# Designing a minibinder for FliT

The target is the bacterial flagellar protein FliT: MYKQILELTEEIETVIGTDDHVRLQNLMARRAEYFSVMEGQGPQPSPGAITIIKKIQECESRCQEQAIRKIESLKKDMDEIRKGKRLGKAYGRFASNG

The starting binder is: MSWSERLKKFIELLLELLEELKDIVEDKDLKEEVEEIEEKVKEAKKEFKEAGGDPIKESTVFSKIMIAYIKFIKIAKEVL

A model of the two together, with the target as the first chain:
Amino acid sequence: MYKQILELTEEIETVIGTDDHVRLQNLMARRAEYFSVMEGQGPQPSPGAITIIKKIQECESRCQEQAIRKIESLKKDMDEIRKGKRLGKAYGRFASNG
Amino acid sequence: MSWSERLKKFIELLLELLEELKDIVEDKDLKEEVEEIEEKVKEAKKEFKEAGGDPIKESTVFSKIMIAYIKFIKIAKEVL
């Protein structure tokens, strides 16, 4: 159970930097199902499970770092739009369609 | 920075960017999508506060936040 979560989280780490959002969303949904089951059971983690939980958190931290970097890049883009430095893609896409 | 503090920072940053994206987006359907994402992140933020540092509960919140992040990225790619 914890081992399967770790494997999913490691796969998420490999996908999070790509544009494969469908795969990433499916992986996150599968992972969420495991956590839902664990919350319902209330298990006492063994020493081996504690080690795996720490590995999961380390992997989650690396995923967060990648996501934060992308979000900070997008914040920079949004700040530029708010300052009037460039038009957003919504205007460009709209013009392209016209 | 601890895992919990990093998750808190990510949630707060994502909420800030969702509000900014909501202001940028003019399409009514996309604006509704951004508002739905924002609502989900606010719910997850409440769950994070109630988790009390429980790693299983925080990992559940992480999953919800990452799903919201994916949806945010998809919309942002269309408009930025």
């Amino acid at each position: 159970m914890y081992k399967q979560i770790l494997e999913l989280t490691e796969e998420i780490e490999t996908v999070i930097g790509t544009d494969d959002h469908v795969r990433l969303q499916n992986l996150m949904a599968r992972r969420a199902e495991y956590f839902s089951v664990m919350e319902g059971q209330g298990p006492q983690p063994s020493p081996g499970a504690i080690t795996i939980i720490k590995k999961i958190q380390e992997c989650e931290s690396r995923c967060q770092e990648q996501a934060i970097r992308k979000i900070e890049s997008l914040k920079k883009d949004m700040d530029e739009i708010r300052k009037g430095k460039r038009l957003g893609k919504a205007y460009g896409r709209f013009a392209s369609n016209g | 920075m601890s895992w919990s503090e990093r998750l808190k920072k990510f949630i707060e940053l994502l909420l800030e960017l969702l509000e900014e994206l909501k202001d940028i987006v003019e399409d009514k359907d996309l604006k509704e999508e951004v508002e739905e994402i924002e609502e989900k992140v606010k719910e997850a933020k409440k769950e994070f506060k109630e988790a009390g540092g429980d790693p299983i509960k925080e990992s559940t919140v992480f999953s919800k936040i990452m799903i919201a992040y994916i949806k945010f990225i998809k919309i942002a790619k269309e408009v930025l």

All structures and binding outcomes here are computed predictions, and none has been measured.

## Helix 3 beside target Met28 and Arg31

Problem. Is the binder mutant Lys57Arg/Ser63Thr/Ile70Lys/Lys77Glu a poorer binder than the incumbent, the best design so far?

Solution. No, it is predicted to be equivalent, so the starting design stays. Thr63 preserves serine's hydrogen bond to target Arg31, while Arg57 remains peripheral. Lys70 trades packing against target His21 and Gln25 for hydrogen bonds to the backbone of Ile16 and Thr18. Position 77 switches its salt bridge from target Asp19 to target Lys70.

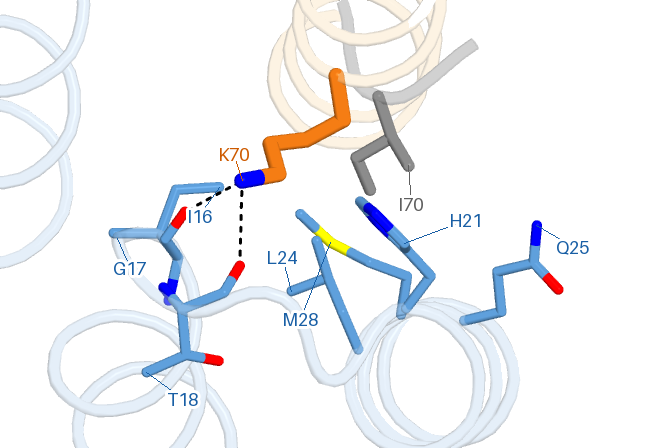
Ile70Lys near target Ile16, Thr18, His21 and Gln25, with the old side chain gray, the new one orange and target residues blue. In every panel, a dashed line is a polar contact in that particular model; the description keeps to bonds found in a majority of the models.

Problem. How does Ser63Met look for binding?

Solution. Poor: predicted binding deteriorates, and the mutant is dropped. Methionine lies against target Met28 and Arg31 but cannot replace the hydroxyl's hydrogen bond to Arg31. Binder Phe62 also loses contact with both residues. This site appears to prefer a polar partner to extra hydrophobic bulk.

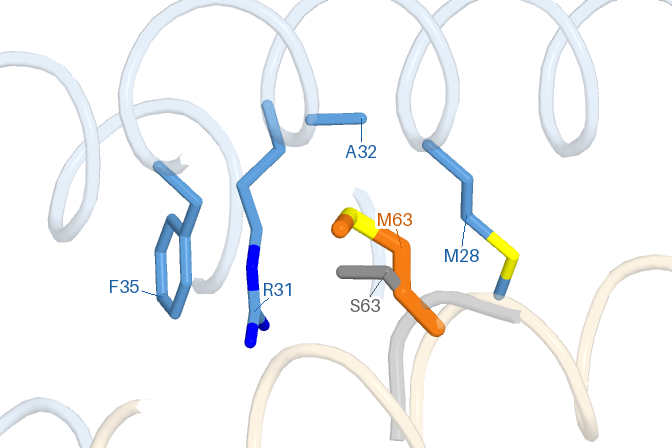
Ser63Met with target Met28, Arg31, Ala32 and Phe35.

## Helix 1 along the target's long helix

Problem. Would Trp3Arg/Arg6His/Leu13Val/Tyr69Gln be a step backward?

Solution. No, in the model it is more like standing still, and the incumbent remains. Arg3 forms a salt bridge with target Glu60, where tryptophan made a hydrogen bond. His6 hydrogen-bonds to target Ser61 and Glu65, giving up arginine's salt bridge. The smaller Val13 and Gln69 both still reach target Ile71.

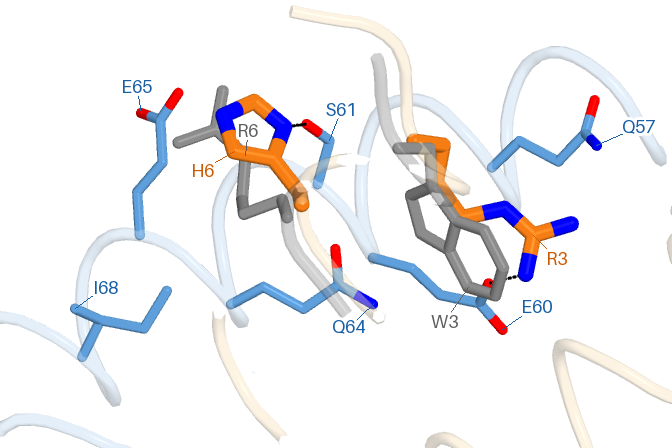
Trp3Arg and Arg6His with target Gln57, Glu60, Ser61 and Glu65.

Problem. Characterise the binding outcome of Glu20Leu.

Solution. Predicted binding is essentially unchanged, so Glu20 stays. Leucine rests on target Met78 and Arg82, sacrificing salt bridges to Lys75 and Arg82 but removing a like charge near Asp79. Binder Asp23 takes over the pairing with target Arg82, which may help even the trade.

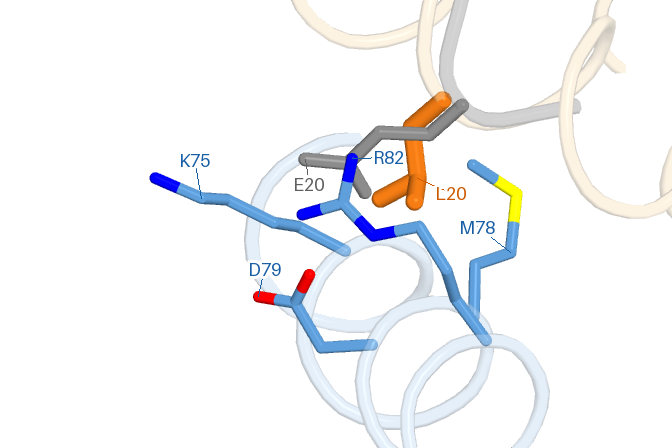
Glu20Leu with target Lys75, Met78, Asp79 and Arg82.

Problem. Is Phe10Ile/Glu16Met/Phe62Ser/Lys77Tyr bad news for binding?

Solution. Neither good nor bad, the prediction says, and it is not adopted. Ile10 touches target Gln64 and Ile68 but no longer Ala67 or Ile71. Met16 forfeits the salt bridge to target Lys75, and Ser62 loses the ring's packing around target Arg31 and Glu60. Tyr77 may compensate by lying against target His21 and hydrogen-bonding to Lys70.

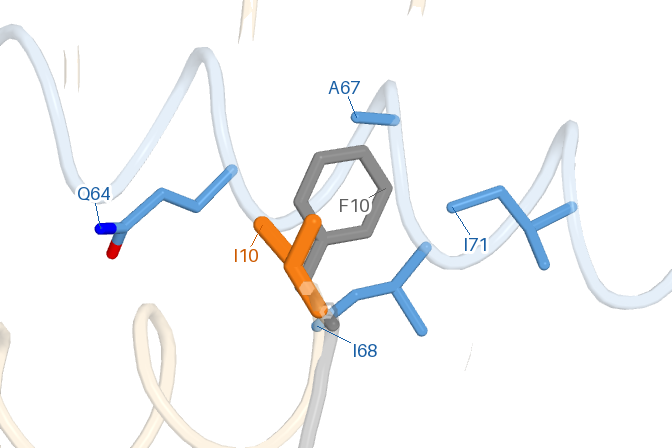
Phe10Ile with target Gln64, Ala67, Ile68 and Ile71.

Problem. Does Glu20Met/Leu21Asn/Ser59Ala/Ile73Val bind more poorly than the incumbent?

Solution. No, the computed binding is equivalent, and nothing is carried forward. Met20 replaces salt bridges with packing along target Lys75, Met78 and Asp79. Asn21 and Val73 keep their predecessors' partners. Ala59 loses a hydrogen bond to target Glu60 but retains the backbone bond to Arg31, which needs no hydroxyl.

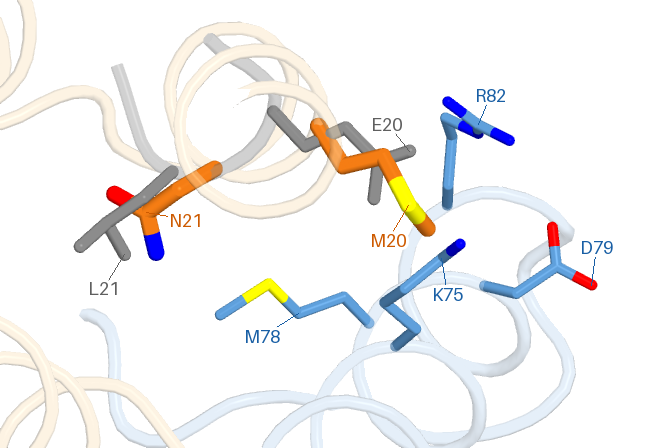
Glu20Met and Leu21Asn with target Lys75, Met78, Asp79 and Arg82.

Problem. What is the outlook for Arg6Met/Leu17Met/Ile70Leu/Lys77Asn?

Solution. Unremarkable: predicted binding holds level, as does the incumbent. Met6 lies along target Ser61, Gln64 and Glu65 without arginine's polar bonds, suggesting that packing can suffice here. Met17 keeps leucine's partners, Leu70 retains only target Leu24, and Asn77 exchanges the salt bridge to target Asp19 for a backbone hydrogen bond with Lys89.

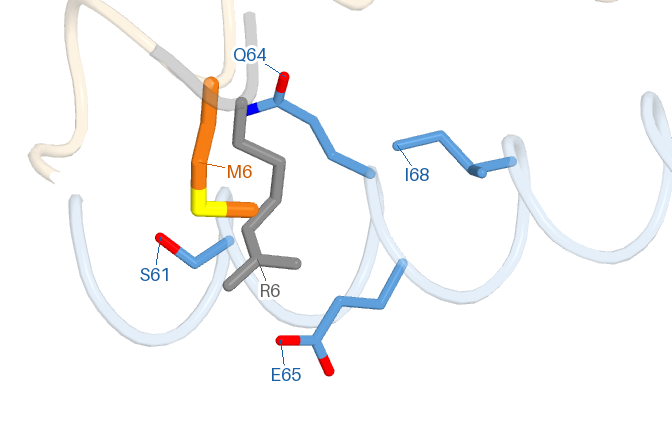
Arg6Met with target Ser61, Gln64, Glu65 and Ile68.

## The ends of the binding helices

Problem. Would Lys77Met set the binder back?

Solution. No, it is predicted to stand still, so Lys77 stays. Methionine gives up the salt bridge to target Asp19, settles against His21 and makes a backbone hydrogen bond with Lys89. That salt bridge appears replaceable.

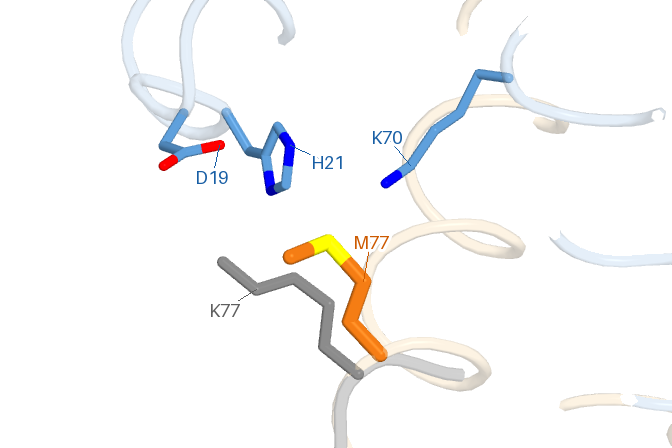
Lys77Met with target Asp19, His21 and Lys70.

Problem. Describe the binding outcome of Leu7Lys/Leu13Ala/Tyr69Trp/Ile73Val.

Solution. Modelled binding is about the same, and the mutant is set aside. Lys7 gains a salt bridge to target Glu60, and the larger ring of Trp69 extends to target Ile16. Meanwhile Ala13 falls short of target Ile71, and Val73 shifts from target His21 toward Leu74. Gains and losses may cancel.

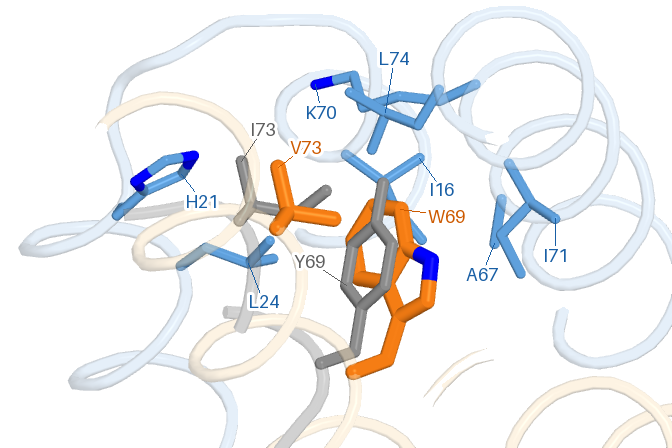
Tyr69Trp and Ile73Val with target Ile16, His21, Lys70, Ile71 and Leu74.

Problem. Is Trp3Lys bad news for the binder?

Solution. No, it is good news: predicted binding improves, and this mutant becomes the incumbent. Tryptophan lay across target Gln57, Glu60 and Ser61 and made hydrogen bonds there, whereas lysine simply rests on Gln57 and Glu58. A positive charge may suit this acidic patch, but no salt bridge appears, and the earlier mutant containing Arg3 brought no gain. The contacts leave the cause uncertain.

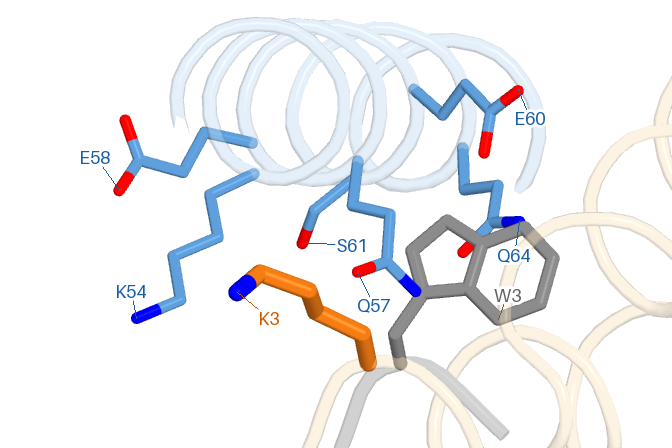
Trp3Lys with target Gln57, Glu58, Glu60 and Ser61.

Problem. Is Ile56Ala/Phe62Leu/Ile73Val/Glu78Asp a poorer binder than the incumbent?

Solution. Yes, it is predicted to be poorer and is discarded. Ile56 fills a hydrophobic patch of target Tyr2, Phe35, Met38 and Ile53, which alanine scarcely reaches. Leu62 keeps target Glu60 and Gln64 but loses Met28, Arg31 and Cys63. Val73 still touches target Lys70, and position 78 had little contact to lose. Lost packing is the likely cause, though no substitution is isolated here.

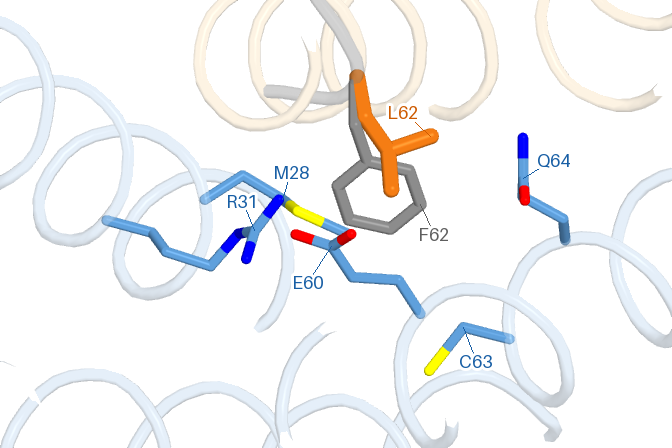
Phe62Leu with target Met28, Arg31, Glu60, Cys63 and Gln64.

## The central face and its borders

Problem. How does Leu17Ala look for binding?

Solution. Promising: computed binding improves, and Ala17 joins Lys3 in the incumbent. Leucine touched target Ile71, Lys75 and Met78, while alanine touches only Lys75, against which binder Glu20 now also packs. A smaller side chain may let the helices settle together more comfortably, consistent with the lack of gain in the mutant containing Met17.

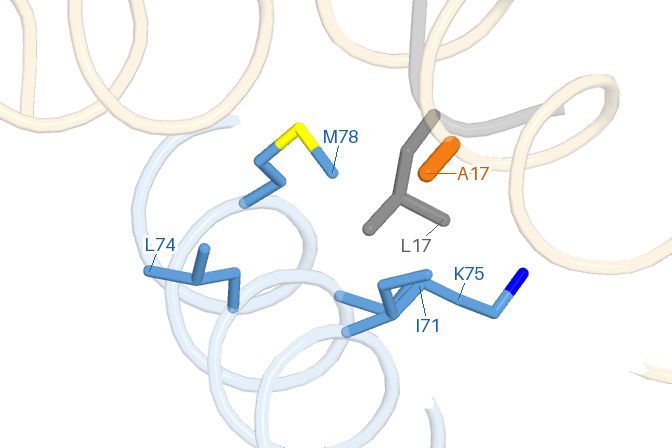
Leu17Ala with target Ile71, Leu74, Lys75 and Met78.

Problem. Would Arg6Gly/Glu20Asp/Ser59Thr/Ile70Glu be a step backward?

Solution. Yes, a large one: predicted binding worsens sharply, and the mutant is rejected. Gly6 abandons the contacts with target Ser61 and Glu65 and may loosen helix 1. Glu70 puts a charge beside hydrophobic target Leu24 and loses Met28. Thr59 loses the hydrogen bond to target Glu60, while Asp20 forms salt bridges with target Lys75 and Arg82. Gly6 and Glu70 are plausible culprits, but neither is tested alone.

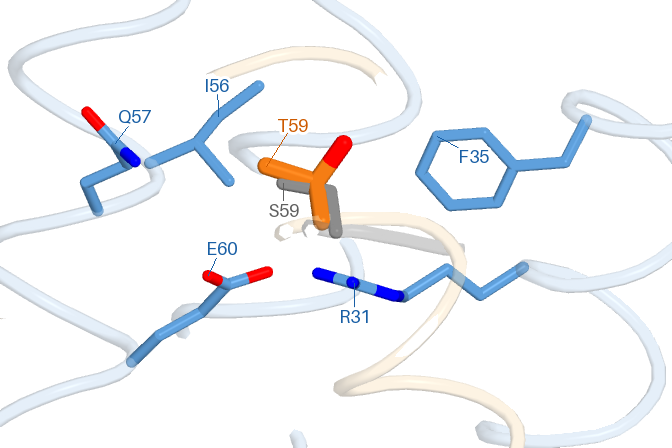
Ser59Thr with target Arg31, Phe35 and Glu60.

Problem. Characterise the effect of Val79Trp on binding.

Solution. Binding is predicted to be unchanged, so Val79 stays. Both residues touch target Ala90 and form a backbone-to-backbone hydrogen bond with Lys89. That bond does not involve the side chain, and the large ring finds no new partner.

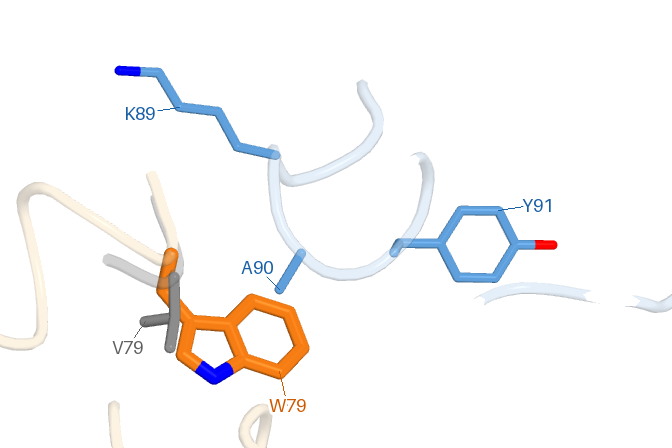
Val79Trp with target Lys89, Ala90 and Tyr91.

Problem. Does Phe10Leu/Leu13Val/Thr60Ile/Ser63Asn spell bad news for binding?

Solution. No, the prediction is good news, and all four substitutions enter the incumbent. Leu10 and Val13 slim down helix 1, with the former leaving target Ile71 and the latter touching only that residue. Ile60 packs against target Phe35 and Glu39, which threonine only grazed. Asn63 keeps the hydrogen bond to target Arg31, adds one to the backbone of Met28 and touches Ala32. The helix 3 changes offer an attractive explanation, but the credit belongs to the group.

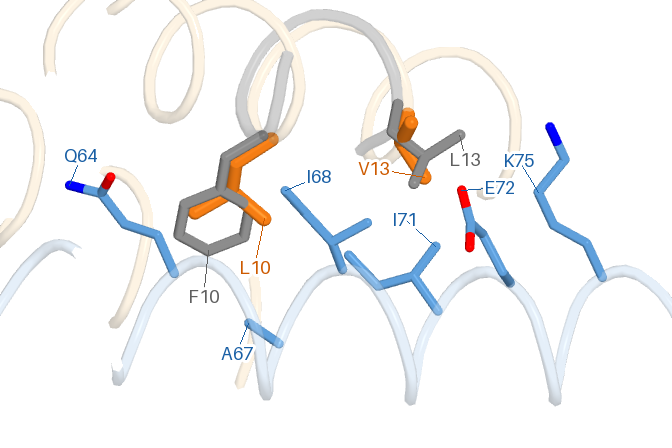
Phe10Leu and Leu13Val with target Gln64, Ala67, Ile68 and Ile71.

## Around target Met78 and Gln64

Problem. Is Glu16Arg/Glu20Asp/Glu26Ile/Leu80Ile a weaker binder than the incumbent?

Solution. No, it is predicted to be equivalent and is not kept. Arg16 loses glutamate's salt bridge to target Lys75, while Asp20 retains its own and avoids the like charge of target Asp79. Ile26 gains contact with target Tyr91. Ile80 preserves leucine's packing on target Leu74, Met78 and Ile81 and also reaches Asp77 and Arg86.

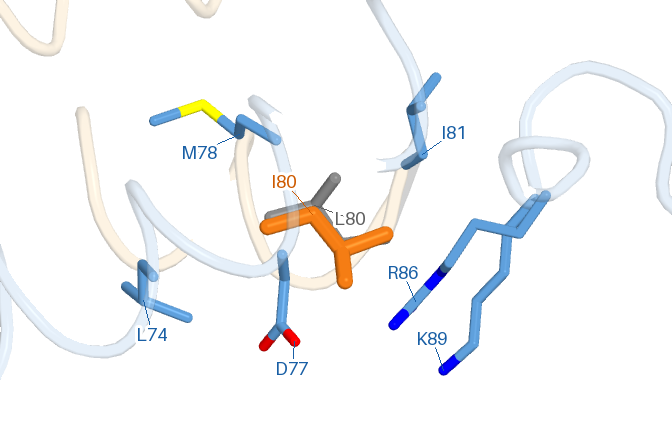
Leu80Ile with target Leu74, Asp77, Met78, Ile81 and Arg86.

Problem. How do the prospects look for Ile24Leu?

Solution. Unremarkable, with modelled binding unchanged, so Ile24 stays. Leucine loses touch with target Arg82 but still covers Met78 and Ile81. Either isomer seems to suit this hydrophobic surface.

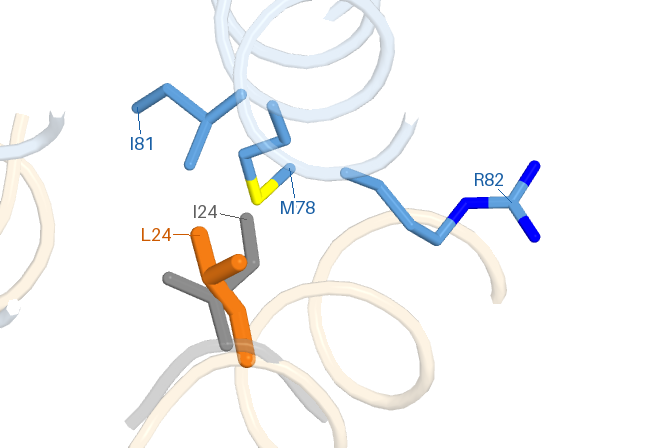
Ile24Leu with target Met78, Ile81 and Arg82.

Problem. Would Leu7Gln/Val13Met/Asn63Ile/Leu80Phe move the binder backward?

Solution. Yes, predicted binding is far worse, and the incumbent stands. Ile63 cannot make asparagine's hydrogen bonds to target Arg31 and Met28, echoing Ser63Met. Gln7 swaps packing for a hydrogen bond to target Gln64. Met13 spreads onto target Ile68 and Glu72, and Phe80 onto Asp77. Position 63 is the leading suspect, although the added bulk may contribute.

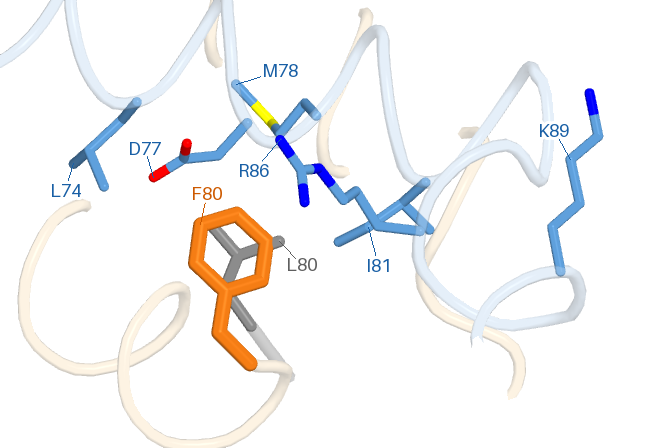
Leu80Phe with target Leu74, Asp77, Met78 and Ile81.

Problem. Characterise the binding outcome of Phe62Leu on its own.

Solution. Predicted binding is about the same, and Phe62 stays. In this incumbent the ring touches only target Glu60 and Gln64, as does leucine. This points toward Ile56Ala as the cause of the earlier loss in the mutant containing both, although the background has since changed.

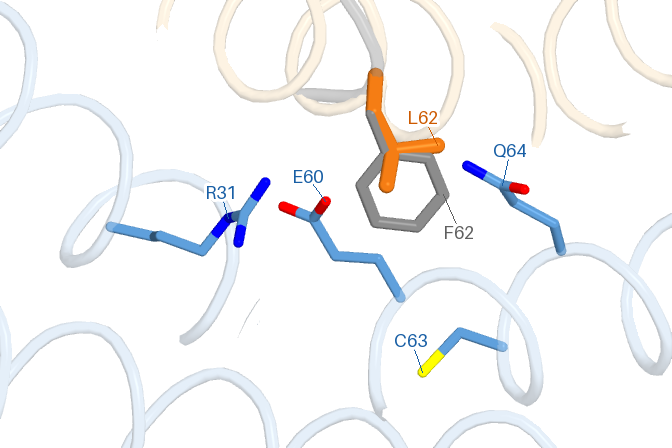
Phe62Leu with target Arg31, Glu60, Cys63 and Gln64.

## What FliT wants from a binder

The best design carries Trp3Lys/Phe10Leu/Leu13Val/Leu17Ala/Thr60Ile/Ser63Asn and is predicted to bind far better than the start: MSKSERLKKLIEVLLEALEELKDIVEDKDLKEEVEEIEEKVKEAKKEFKEAGGDPIKESIVFNKIMIAYIKFIKIAKEVL

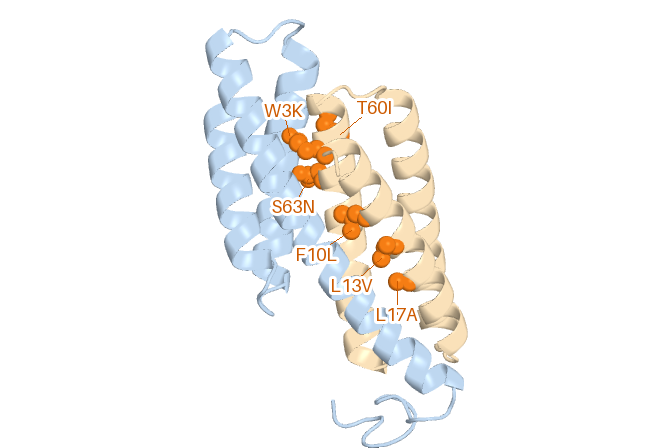
The final complex, with the target pale blue, the binder pale orange and side chains that differ from the start as orange spheres.

On binder helix 1, the predictions favor modest side chains facing target Ile68, Ile71 and Lys75. Alanine at 17 helps alone, while Leu10 and Val13 belong to a successful group. Lysine is favored over tryptophan at 3, and Arg6 lies along target Ser61 to Glu65.

On helix 3, they favor aliphatic side chains at 56 and 60 against target Phe35, and a small polar residue at 63 that hydrogen-bonds to target Arg31, with asparagine in the best design. Binder Ile70 covers target Leu24, while Ile24, Phe72 and Leu80 gather around target Met78. Positions 20, 62, 77 and 79 tolerate change, and the salt bridges at 20 and 77 appear replaceable.

The clearest thing to avoid is a hydrophobic residue at 63. Alanine at 56, glycine at 6 and glutamate at 70 are also suspect, though each appears only alongside other substitutions.